# A nanobody on the strands of an avidin from Shewanella denitrificans

The surface this nanobody covered was a run of neighbouring strands, together with the loops at their edges, on an avidin/streptavidin protein from Shewanella denitrificans. It offered a mixture of hydrophobic side chains, small polar groups and exposed backbone. The binder, a 123-residue VHH, lay across it using all three CDRs and part of its framework.

The target sequence, which may be one domain of the protein: MAMAQELTAMSAWVNQDGSTLYINSINAQGELTGSYINRAAGFACQNSPYPVNGWVFGTAISFSTKWLNSVESCNSITSWSGFYINTGGQGKISTLWQLVVNGSSSPSQILKGQDVFSQTSA

The starting nanobody: QVQLVETGGGLVQAGGSLRLSCVASGGTRRNFLRGWFRQAPGKERDFVAGIDFIIGSTYYQDSVKGRFTISRDNAKNTVYLQMNSLKPEDTAVYYCKAILVDRDDESNPEDVWGRGTLVTVSS

Backbone model:
């Protein structure tokens, strides 16, 4: 089966900081829903799940979370934009992300970085 | 360590109903996600329905919405798929999948698959 070559429902992806993206579903329209657990050092809102919504179009992917759940609020939104590739049987999602804190008034206040997620083994 | 066993498949006429069960046993890891995929002859394995054990949300492929319902019984470590208004197009082997994590911090996700149960819907 070709499940490892595409983004699929019920999949888990771990990035370089140990943060996890869980893709719960991708519908026929390409709408992605899931959750995200942050483990990056230097950012609060750690170790609990936040809802994720986004899109998949072929290998292109985007997703976002509002950093508000029943445990904590970090008063901000992160968006990831990126792409899926499979190299040697290992699926990866390479992304650029942007984080905007509530109350920002200039683009220079937008935080940015890169996250690379690897698919967990099956 | 963890094993998933599906039961409840069989032959049913169109318009009928079946309830599939997926029992997880063994191991010490926590369910994060549990759900169902299906594979018809000559086709790829497709997502059917899933449930998130932490947030409690359920998810359905569009073609089964309103006909299929996923649910869980935590005491029995079991997830169910209630399939109503079955169509010949629902004929497939139905597989249970789980994503398991470490209990304390939901780390180290691991995919686990069951062996499948056959559902045949006659016209």
């Amino acid at each position: 089966m070709a499940m490892a070559q595409e983004l699929t429902a019920m999949s888990a992806w771990v990035n370089q900081d140990g943060s996890t993206l869980y893709i719960n579903s991708i519908n026929a329209q390409g709408e992605l829903t899931g959750s995200y657990i942050n483990r990056a050092a230097g950012f609060a809102c750690q170790n609990s799940p936040y809802p994720v919504n986004g899109w998949v179009f072929g290998t292109a992917i985007s997703f976002s979370t509002k950093w508000l759940n029943s445990v904590e609020s970090c008063n901000s939104i992160t968006s990831w934009s990126g792409f899926y590739i499979n190299t040697g049987g290992q699926g990866k999602i390479s992304t650029l992300w942007q984080l905007v804190v509530n109350g920002s008034s200039s683009p220079s206040q937008i935080l940015k970085g890169q996250d690379v997620f690897s698919q967990t083994s099956a | 360590q963890v094993q998933l066993v599906e039961t409840g498949g069989g032959l049913v006429q169109a318009g009928g109903s079946l309830r599939l069960s997926c029992v997880a046993s063994g191991g010490t890891r926590r369910n994060f996600l549990r759900g169902w995929f299906r594979q018809a002859p000559g086709k790829e394995r497709d997502f059917v329905a899933g449930i998130d054990f932490i947030i409690g949300s359920t998810y359905y492929q569009d073609s089964v919405k309103g006909r299929f319902t996923i649910s869980r019984d935590n005491a029995k470590n079991t997830v169910y798929l209630q399939m109503n208004s079955l169509k010949p197009e629902d004929t497939a082997v139905y597989y249970c999948k789980a994503i398991l994590v470490d209990r304390d911090d939901e780390s180290n996700p691991e995919d686990v698959w069951g062996r499948g149960t056959l559902v045949t819907v006659s016209s």

Every structure here, and every gain, loss or tie in binding, was a computational estimate rather than a measurement. Residues are numbered sequentially along each chain, without an antibody numbering scheme. A script chose the replacements, and each variant was built on the best design so far, the incumbent, and compared with it.

## CDR3 and the target's tail

Carrying D111V, the binder formed a predicted interaction stronger than that of the starting design. Asp111, late in CDR3, had rested against Ala122 at the end of the target chain. Valine kept that contact and added the target's Ser121. A small hydrophobic side chain plausibly suited this spot better than a carboxylate, which is costly to shield from water.

Elsewhere, the binder's Tyr59 reached the target's Thr33 and its Ser107 reached Gly18. Its Val101 drew away from the target's Tyr22, and backbone hydrogen bonds from its Asp105 to Arg39 and its Glu106 to Tyr22 disappeared. D111V became the incumbent.

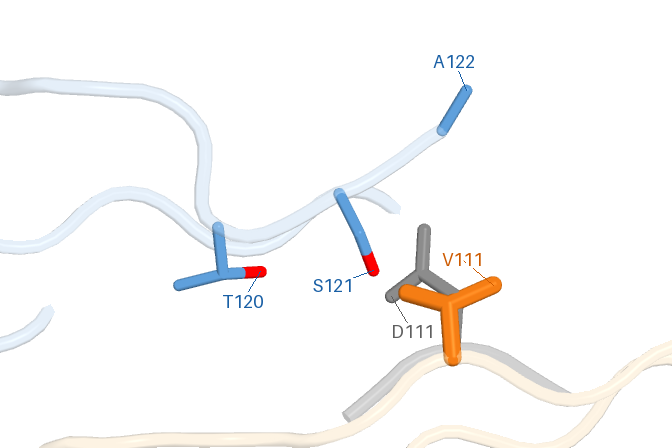
D111V beside the target's Thr120, Ser121 and Ala122, with the old side chain in gray, the new one in orange and target residues in blue. The close-ups each come from a single predicted structure, whose polar contacts are dashed; the text follows the consensus of the predictions, so the two can differ.

## CDR1 over the strands

Swapping in L33R left the nanobody a far weaker binder in the prediction. Leu33 of CDR1 had nestled among the target's Met10, Tyr22 and Asn24. With arginine there, the model could not place the binder reliably, so there were no new contacts to interpret. A long, charged side chain was probably hard to accommodate in this partly hydrophobic spot. Leucine stayed.

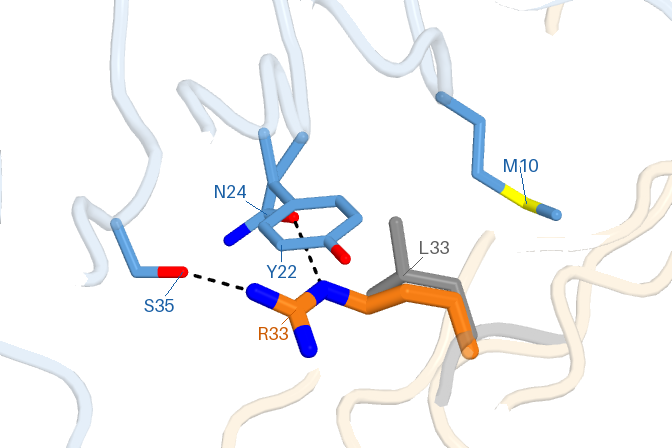
L33R with the target's Met10, Tyr22, Asn24 and Ser35.

The F32Y variant was predicted to be a stronger binder than the incumbent. Phe32 had leaned on the target's Tyr22 and Ile37, whereas tyrosine kept only Tyr22. The binder's Asp52 gained contact with the target's Asn24, and its Ile54 with Tyr22. In exchange, binder residues Leu33, Ile55 and Ile99 lost touch with Asn24, Pro49 and Met10, respectively.

Tyrosine preserves the aromatic ring and adds a hydroxyl that could suit polar surroundings, but this model showed no hydrogen bond from it, and the contacts did not clearly explain the gain. F32Y was carried forward alongside D111V.

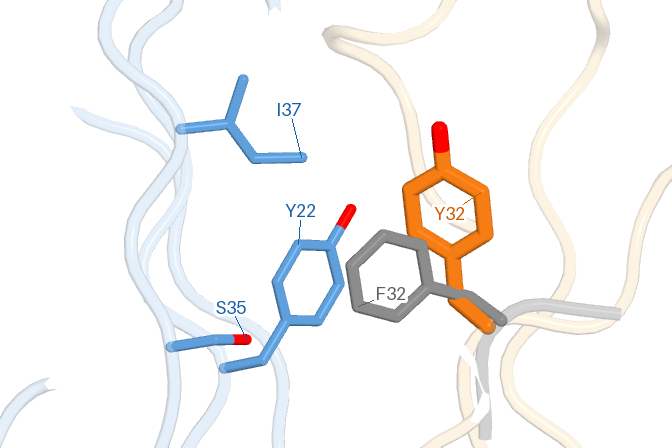
F32Y with the target's Tyr22, Ser35 and Ile37.

## The middle of CDR3

R103P brought no appreciable change in predicted binding. Neither arginine nor proline at this CDR3 position made a lasting contact with the target. Nearby, the binder's Ser107 gave up its contact with the target's Arg39 and gained a hydrogen bond to the backbone of Gly18. A position away from the interface could apparently tolerate very different chemistry. The incumbent kept Arg103.

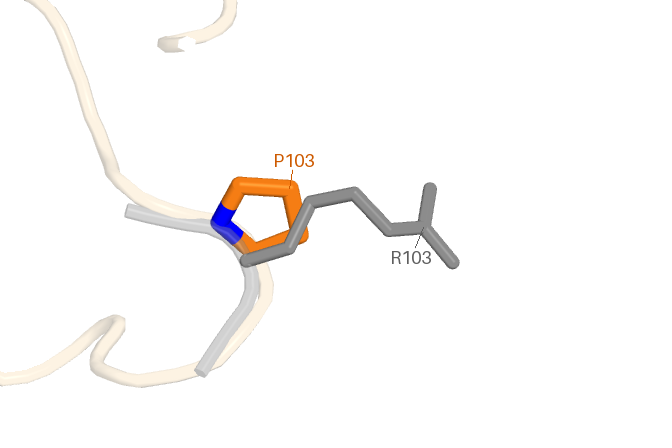
R103P, with no target residue close enough to be drawn.

The S107G mutant was expected to bind less avidly than the incumbent. Ser107 had touched the target's Gly18 and Arg39, while glycine held on to nothing consistently. Removing the side chain may have both cost those contacts and loosened the loop.

The binder's Tyr32 gained a hydrogen bond to the target's Ser35, its Ile99 regained Met10, and its Leu33 traded Tyr22 for Asn24. Its Asp52, however, lost a hydrogen bond and its other contact with the target's Asn24. Serine was retained.

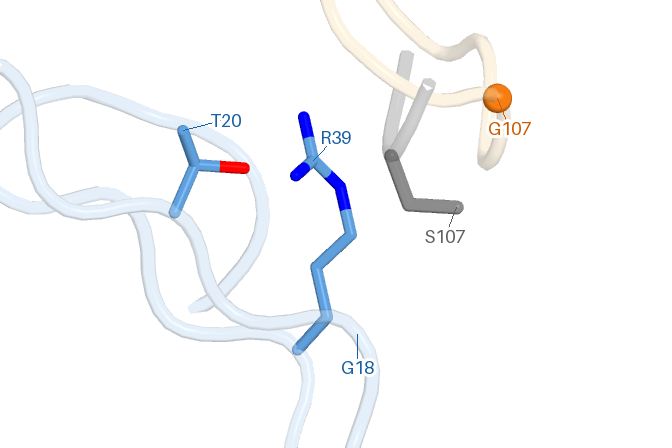
S107G with the target's Gly18, Thr20 and Arg39.

## CDR1 beside Met10 and Asn24

Per the model, binding moved downward after L33R, this time made on the incumbent that included F32Y. Leucine had touched the target's Met10 and Tyr22. Arginine kept Met10 and hydrogen-bonded to the target's Asn24 and Ser35, and the whole binder shifted.

In that pose, the binder's Asp105 formed a salt bridge with the target's Arg39, its Glu106 backbone bonded to Tyr22, and its Ile99 touched Met10. But its Asp52 let go of Asn24 entirely, and its Ile54 left Tyr22. Arginine seemed to find polar partners only by disturbing the surrounding fit, and it was again set aside.

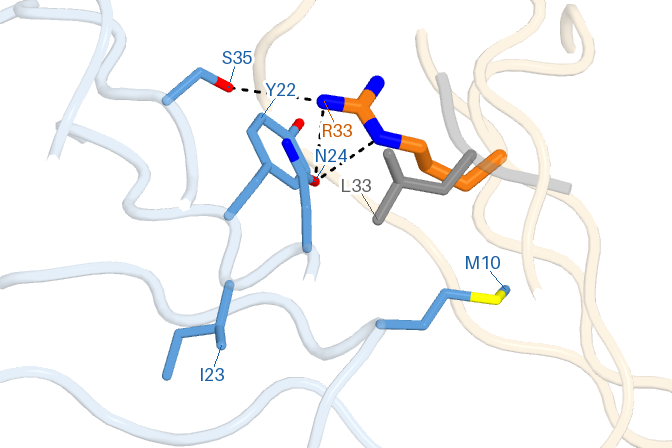
L33R with the target's Met10, Tyr22, Ile23, Asn24 and Ser35.

## CDR3 near Ile37 and Arg39

With E106P, the binder's modelled interaction was stronger than the incumbent's. Glu106 had held the target's Arg39 through a salt bridge and a backbone hydrogen bond. Proline gave up both, settled against the target's Ile37 and accepted a backbone hydrogen bond from Tyr22. Exposed salt bridges often contribute little, and a ring that stiffened the loop while covering a hydrophobic side chain may have been worth more.

The binder's Tyr32 also bonded to the target's Ser35, and its Ile99 recovered Met10. Its Leu33 moved from Tyr22 to Asn24, and its Ile54 left Tyr22. Asp52 of the binder fitted less closely against Asn24 but kept the hydrogen bond. E106P joined D111V/F32Y in the incumbent.

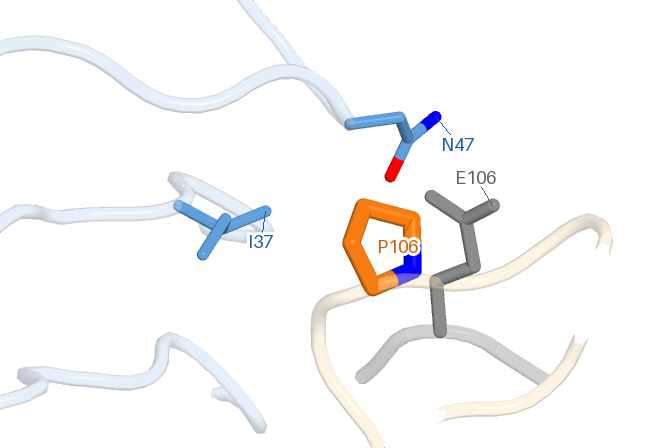
E106P with the target's Ile37 and Asn47, the old binder laid onto the new pose.

## CDR2 facing Met10 and Asn24

Swapping in G50E made for a far weaker predicted binder. Gly50 of CDR2 had only grazed the target's Met10, and the glutamate variant yielded no trustworthy arrangement of the complex. The glycine may have mattered for the room it left: glutamate would have pushed both bulk and charge toward the methionine. The incumbent stood.

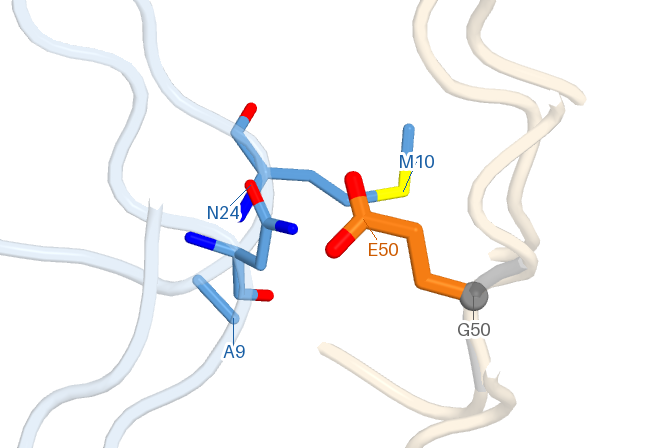
G50E with the target's Ala9, Met10 and Asn24, the variant laid onto the earlier design's pose.

The D52N variant was computed to be a far weaker binder than the incumbent. Asp52 had hydrogen-bonded to the target's Asn24. Asparagine merely brushed the target's Asn24 and Ser35, and the binder's Leu33 lost Asn24 as well. The two side chains are nearly the same size, but asparagine removes the charge and turns an acceptor into a donor. That suggested the site depended on the carboxylate's particular hydrogen bonding. Aspartate stayed.

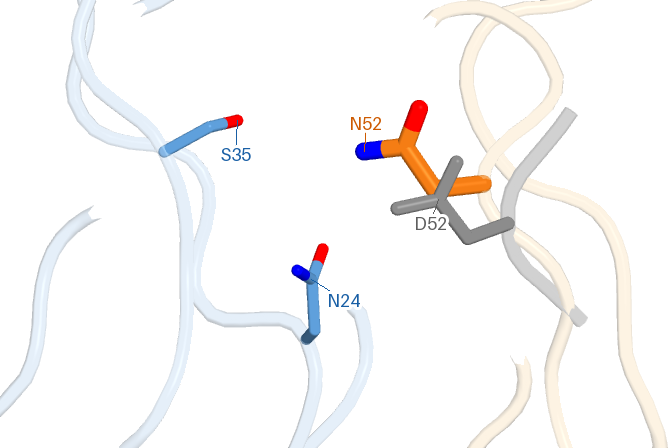
D52N with the target's Asn24 and Ser35.

## CDR3 along Thr20

S107Y gave a worse binder, according to the prediction. In this incumbent, Ser107 made a backbone hydrogen bond to the target's Thr20 and touched Ile37 and Arg39. Tyrosine retained only Arg39, although the binder's Tyr32 picked up Ile37. Taken with the glycine result, this suggested that a small side chain seated the loop better than either a bulky ring or no side chain at all. The replacement was dropped.

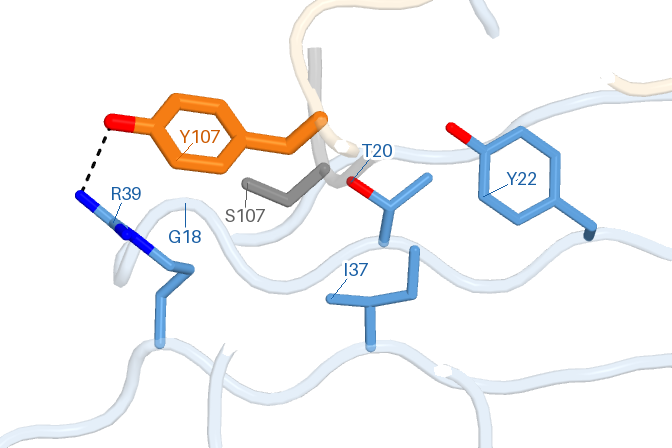
S107Y with the target's Gly18, Thr20, Tyr22, Ile37 and Arg39.

## The binder's face around Met10 and Tyr22

The K97V mutant was expected to bind far less avidly than the incumbent. Lys97, at the base of CDR3, had lain along the target's Met10 and hydrogen-bonded to its backbone. Valine, short and with no side-chain donor, scarcely reached the methionine. A new hydrogen bond from the binder's Ser107 to the target's Arg39 did not compensate. Lysine seemed to supply both a hydrocarbon stem for contact and an amine for anchoring, and it was kept.

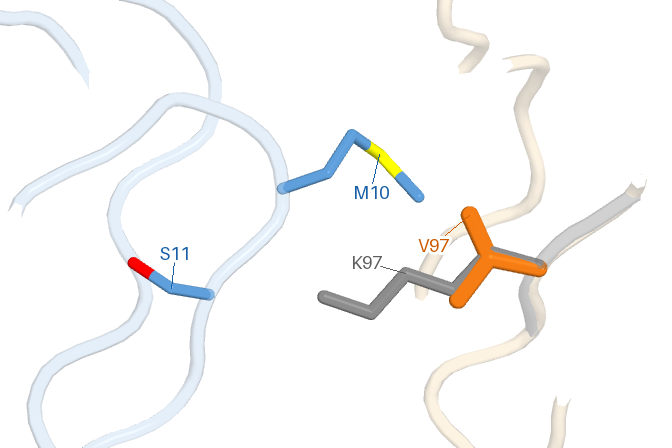
K97V with the target's Met10 and Ser11.

After I99V, modelled binding fell relative to the incumbent. Ile99 of CDR3 had spanned the target's Met10, Ser11, Ala12 and Tyr22, while valine reached only Tyr22. The binder's Ser107 again gained a hydrogen bond to the target's Arg39. Valine is just one carbon smaller, but that extra reach apparently let isoleucine bridge neighbouring strands. Ile99 remained.

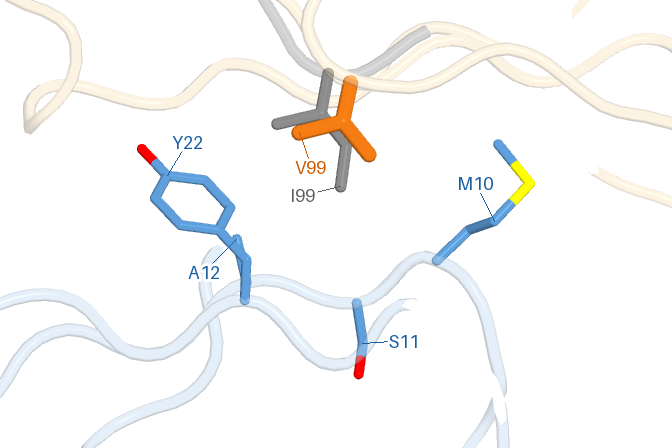
I99V with the target's Met10, Ser11, Ala12 and Tyr22.

Carrying G35I, the binder formed a far weaker predicted interaction than the incumbent did. Gly35 of CDR1 had been in only faint contact with the target's Met10, and with isoleucine the model found no convincing pose. Although hydrophobic chemistry would ordinarily suit methionine, the branched side chain probably took up space that Met10 needed. The variant was discarded.

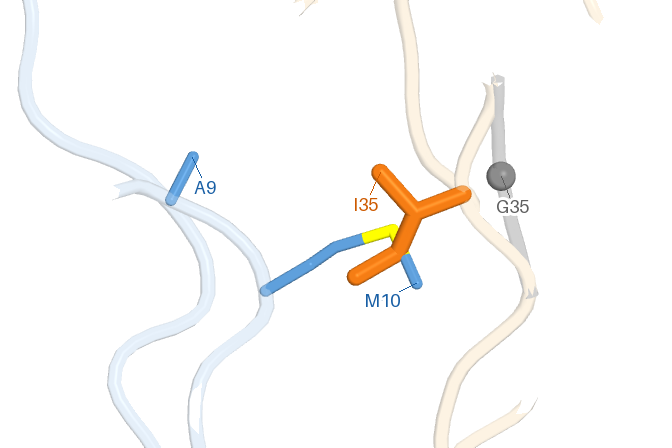
G35I with the target's Ala9 and Met10, the variant laid onto the earlier design's pose.

Swapping in L33H left a binder that was predicted to be weaker. Leucine had touched the target's Met10 and Asn24, and histidine kept only Met10. The binder's Tyr59 lost its hydrogen bond to Asn24 while gaining contact with Met10, and its Asp62 bonded to the backbone of the target's Ala28. Like arginine, histidine appeared to upset the arrangement around Asn24 that a compact, nonpolar leucine supported. Leu33 was kept.

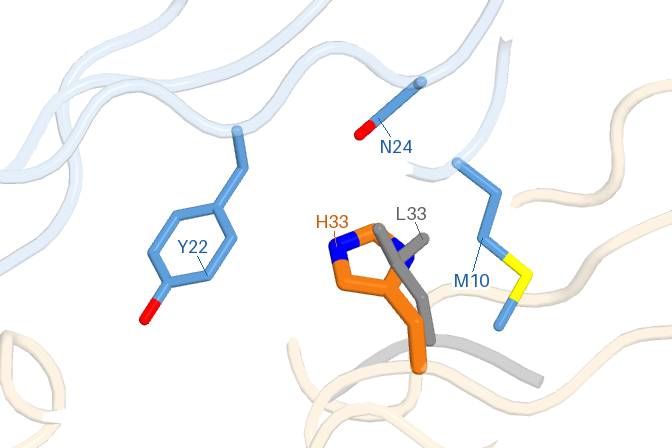
L33H with the target's Met10, Tyr22 and Asn24.

The G35N variant came out as a far weaker binder than the incumbent in the model. Where glycine had just skimmed the target's Met10, asparagine left the complex without a dependable pose. A polar side chain thus fared as poorly as a hydrophobic one, which pointed to crowding as the likely cause. Glycine stayed.

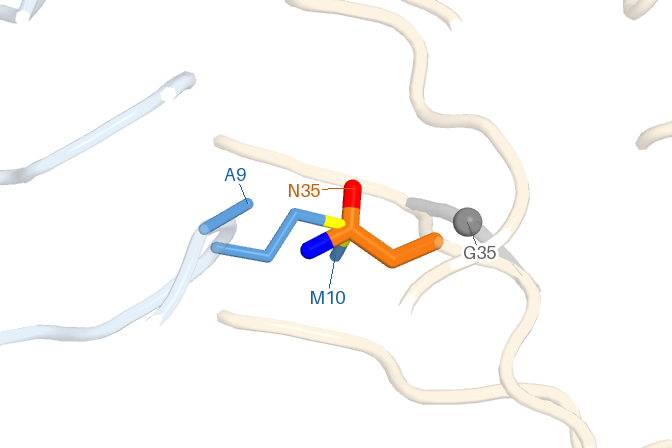
G35N with the target's Ala9 and Met10, the variant laid onto the earlier design's pose.

V101L produced a worse predicted binder. Val101 of CDR3 had sat at the fringe of the target's Tyr22, and leucine made fuller contact with it. However, the binder's Ser107 lost the target's Ile37, and its Pro109 lost Thr20. The larger side chain may have won its local contact by nudging the rest of the loop off the strands. The incumbent kept valine.

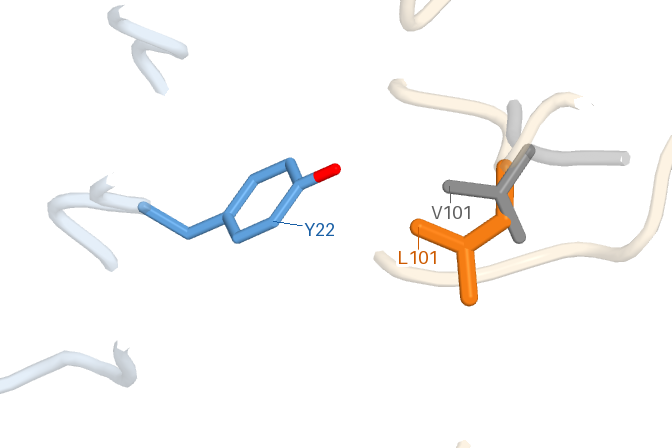
V101L with the target's Tyr22.

The G35M mutant was expected to bind far less avidly than the incumbent. Glycine's glancing contact with the target's Met10 again gave way to a complex that could not be placed with any certainty. Even an unbranched, flexible side chain was not accommodated, consistent with too little room at this position. The replacement was not adopted.

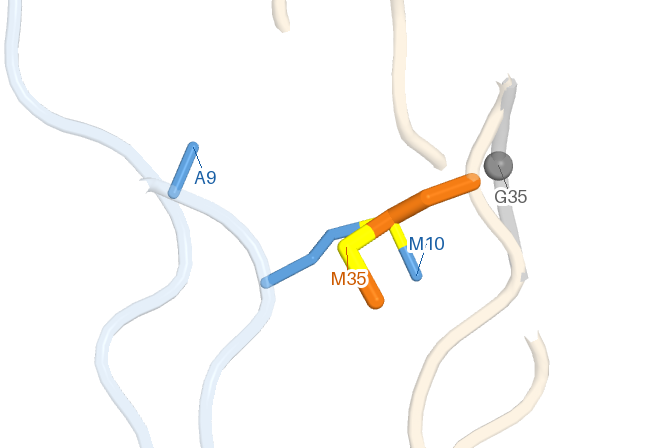
G35M with the target's Ala9 and Met10, the variant laid onto the earlier design's pose.

## The whole interface

The best design overall carried F32Y/E106P/D111V. It was predicted to bind far better than the starting nanobody, and its interface was modelled with confidence.

Its sequence: QVQLVETGGGLVQAGGSLRLSCVASGGTRRNYLRGWFRQAPGKERDFVAGIDFIIGSTYYQDSVKGRFTISRDNAKNTVYLQMNSLKPEDTAVYYCKAILVDRDDPSNPEVVWGRGTLVTVSS

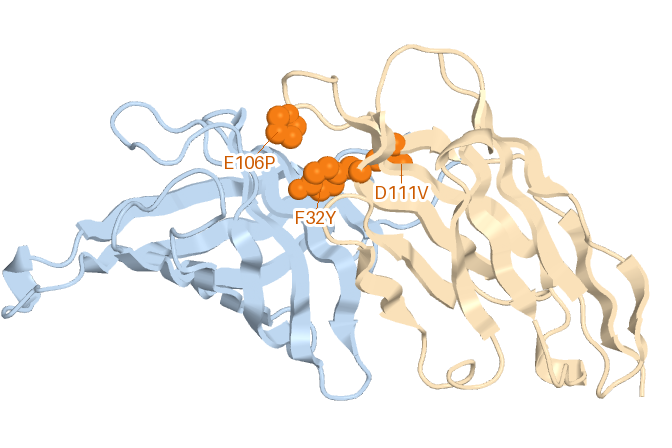
The whole final complex, with the target in pale blue, the binder in pale orange and the side chains that differ from the start as orange spheres.

## What this target wants

The predictions favored a binder that surrounded the target's Met10 without crowding it. Leu33, Phe37, Phe47 and Ile99 supplied hydrophobic contact, although the two phenylalanines were never varied, and Lys97 reached the methionine's backbone. Glycine was preferred at binder positions 35 and 50, apparently to leave room. At the target's Asn24, the model favored a carboxylate from Asp52, accompanied by a hydrogen bond from the untested Tyr59.

Around the target's Tyr22 and Ile37, the favored binder residues were tyrosine at 32, which in the final model bonded to the target's Ser35, proline at 106 and a small serine at 107. The binder's Pro109, also untested, covered the adjoining strands, and a small hydrophobic valine at 111 suited the target's tail. Position 103, off the interface, accepted either arginine or proline.

The predictions argued against filling either glycine site, putting arginine or histidine at 33, exchanging Asp52 for its amide, shortening Lys97 or Ile99, enlarging Val101, and making Ser107 either bulky or bare. New hydrogen bonds and salt bridges were no guarantee of stronger predicted binding, and the model generally preferred side chains that preserved the fit around the target's Met10, Tyr22 and Asn24.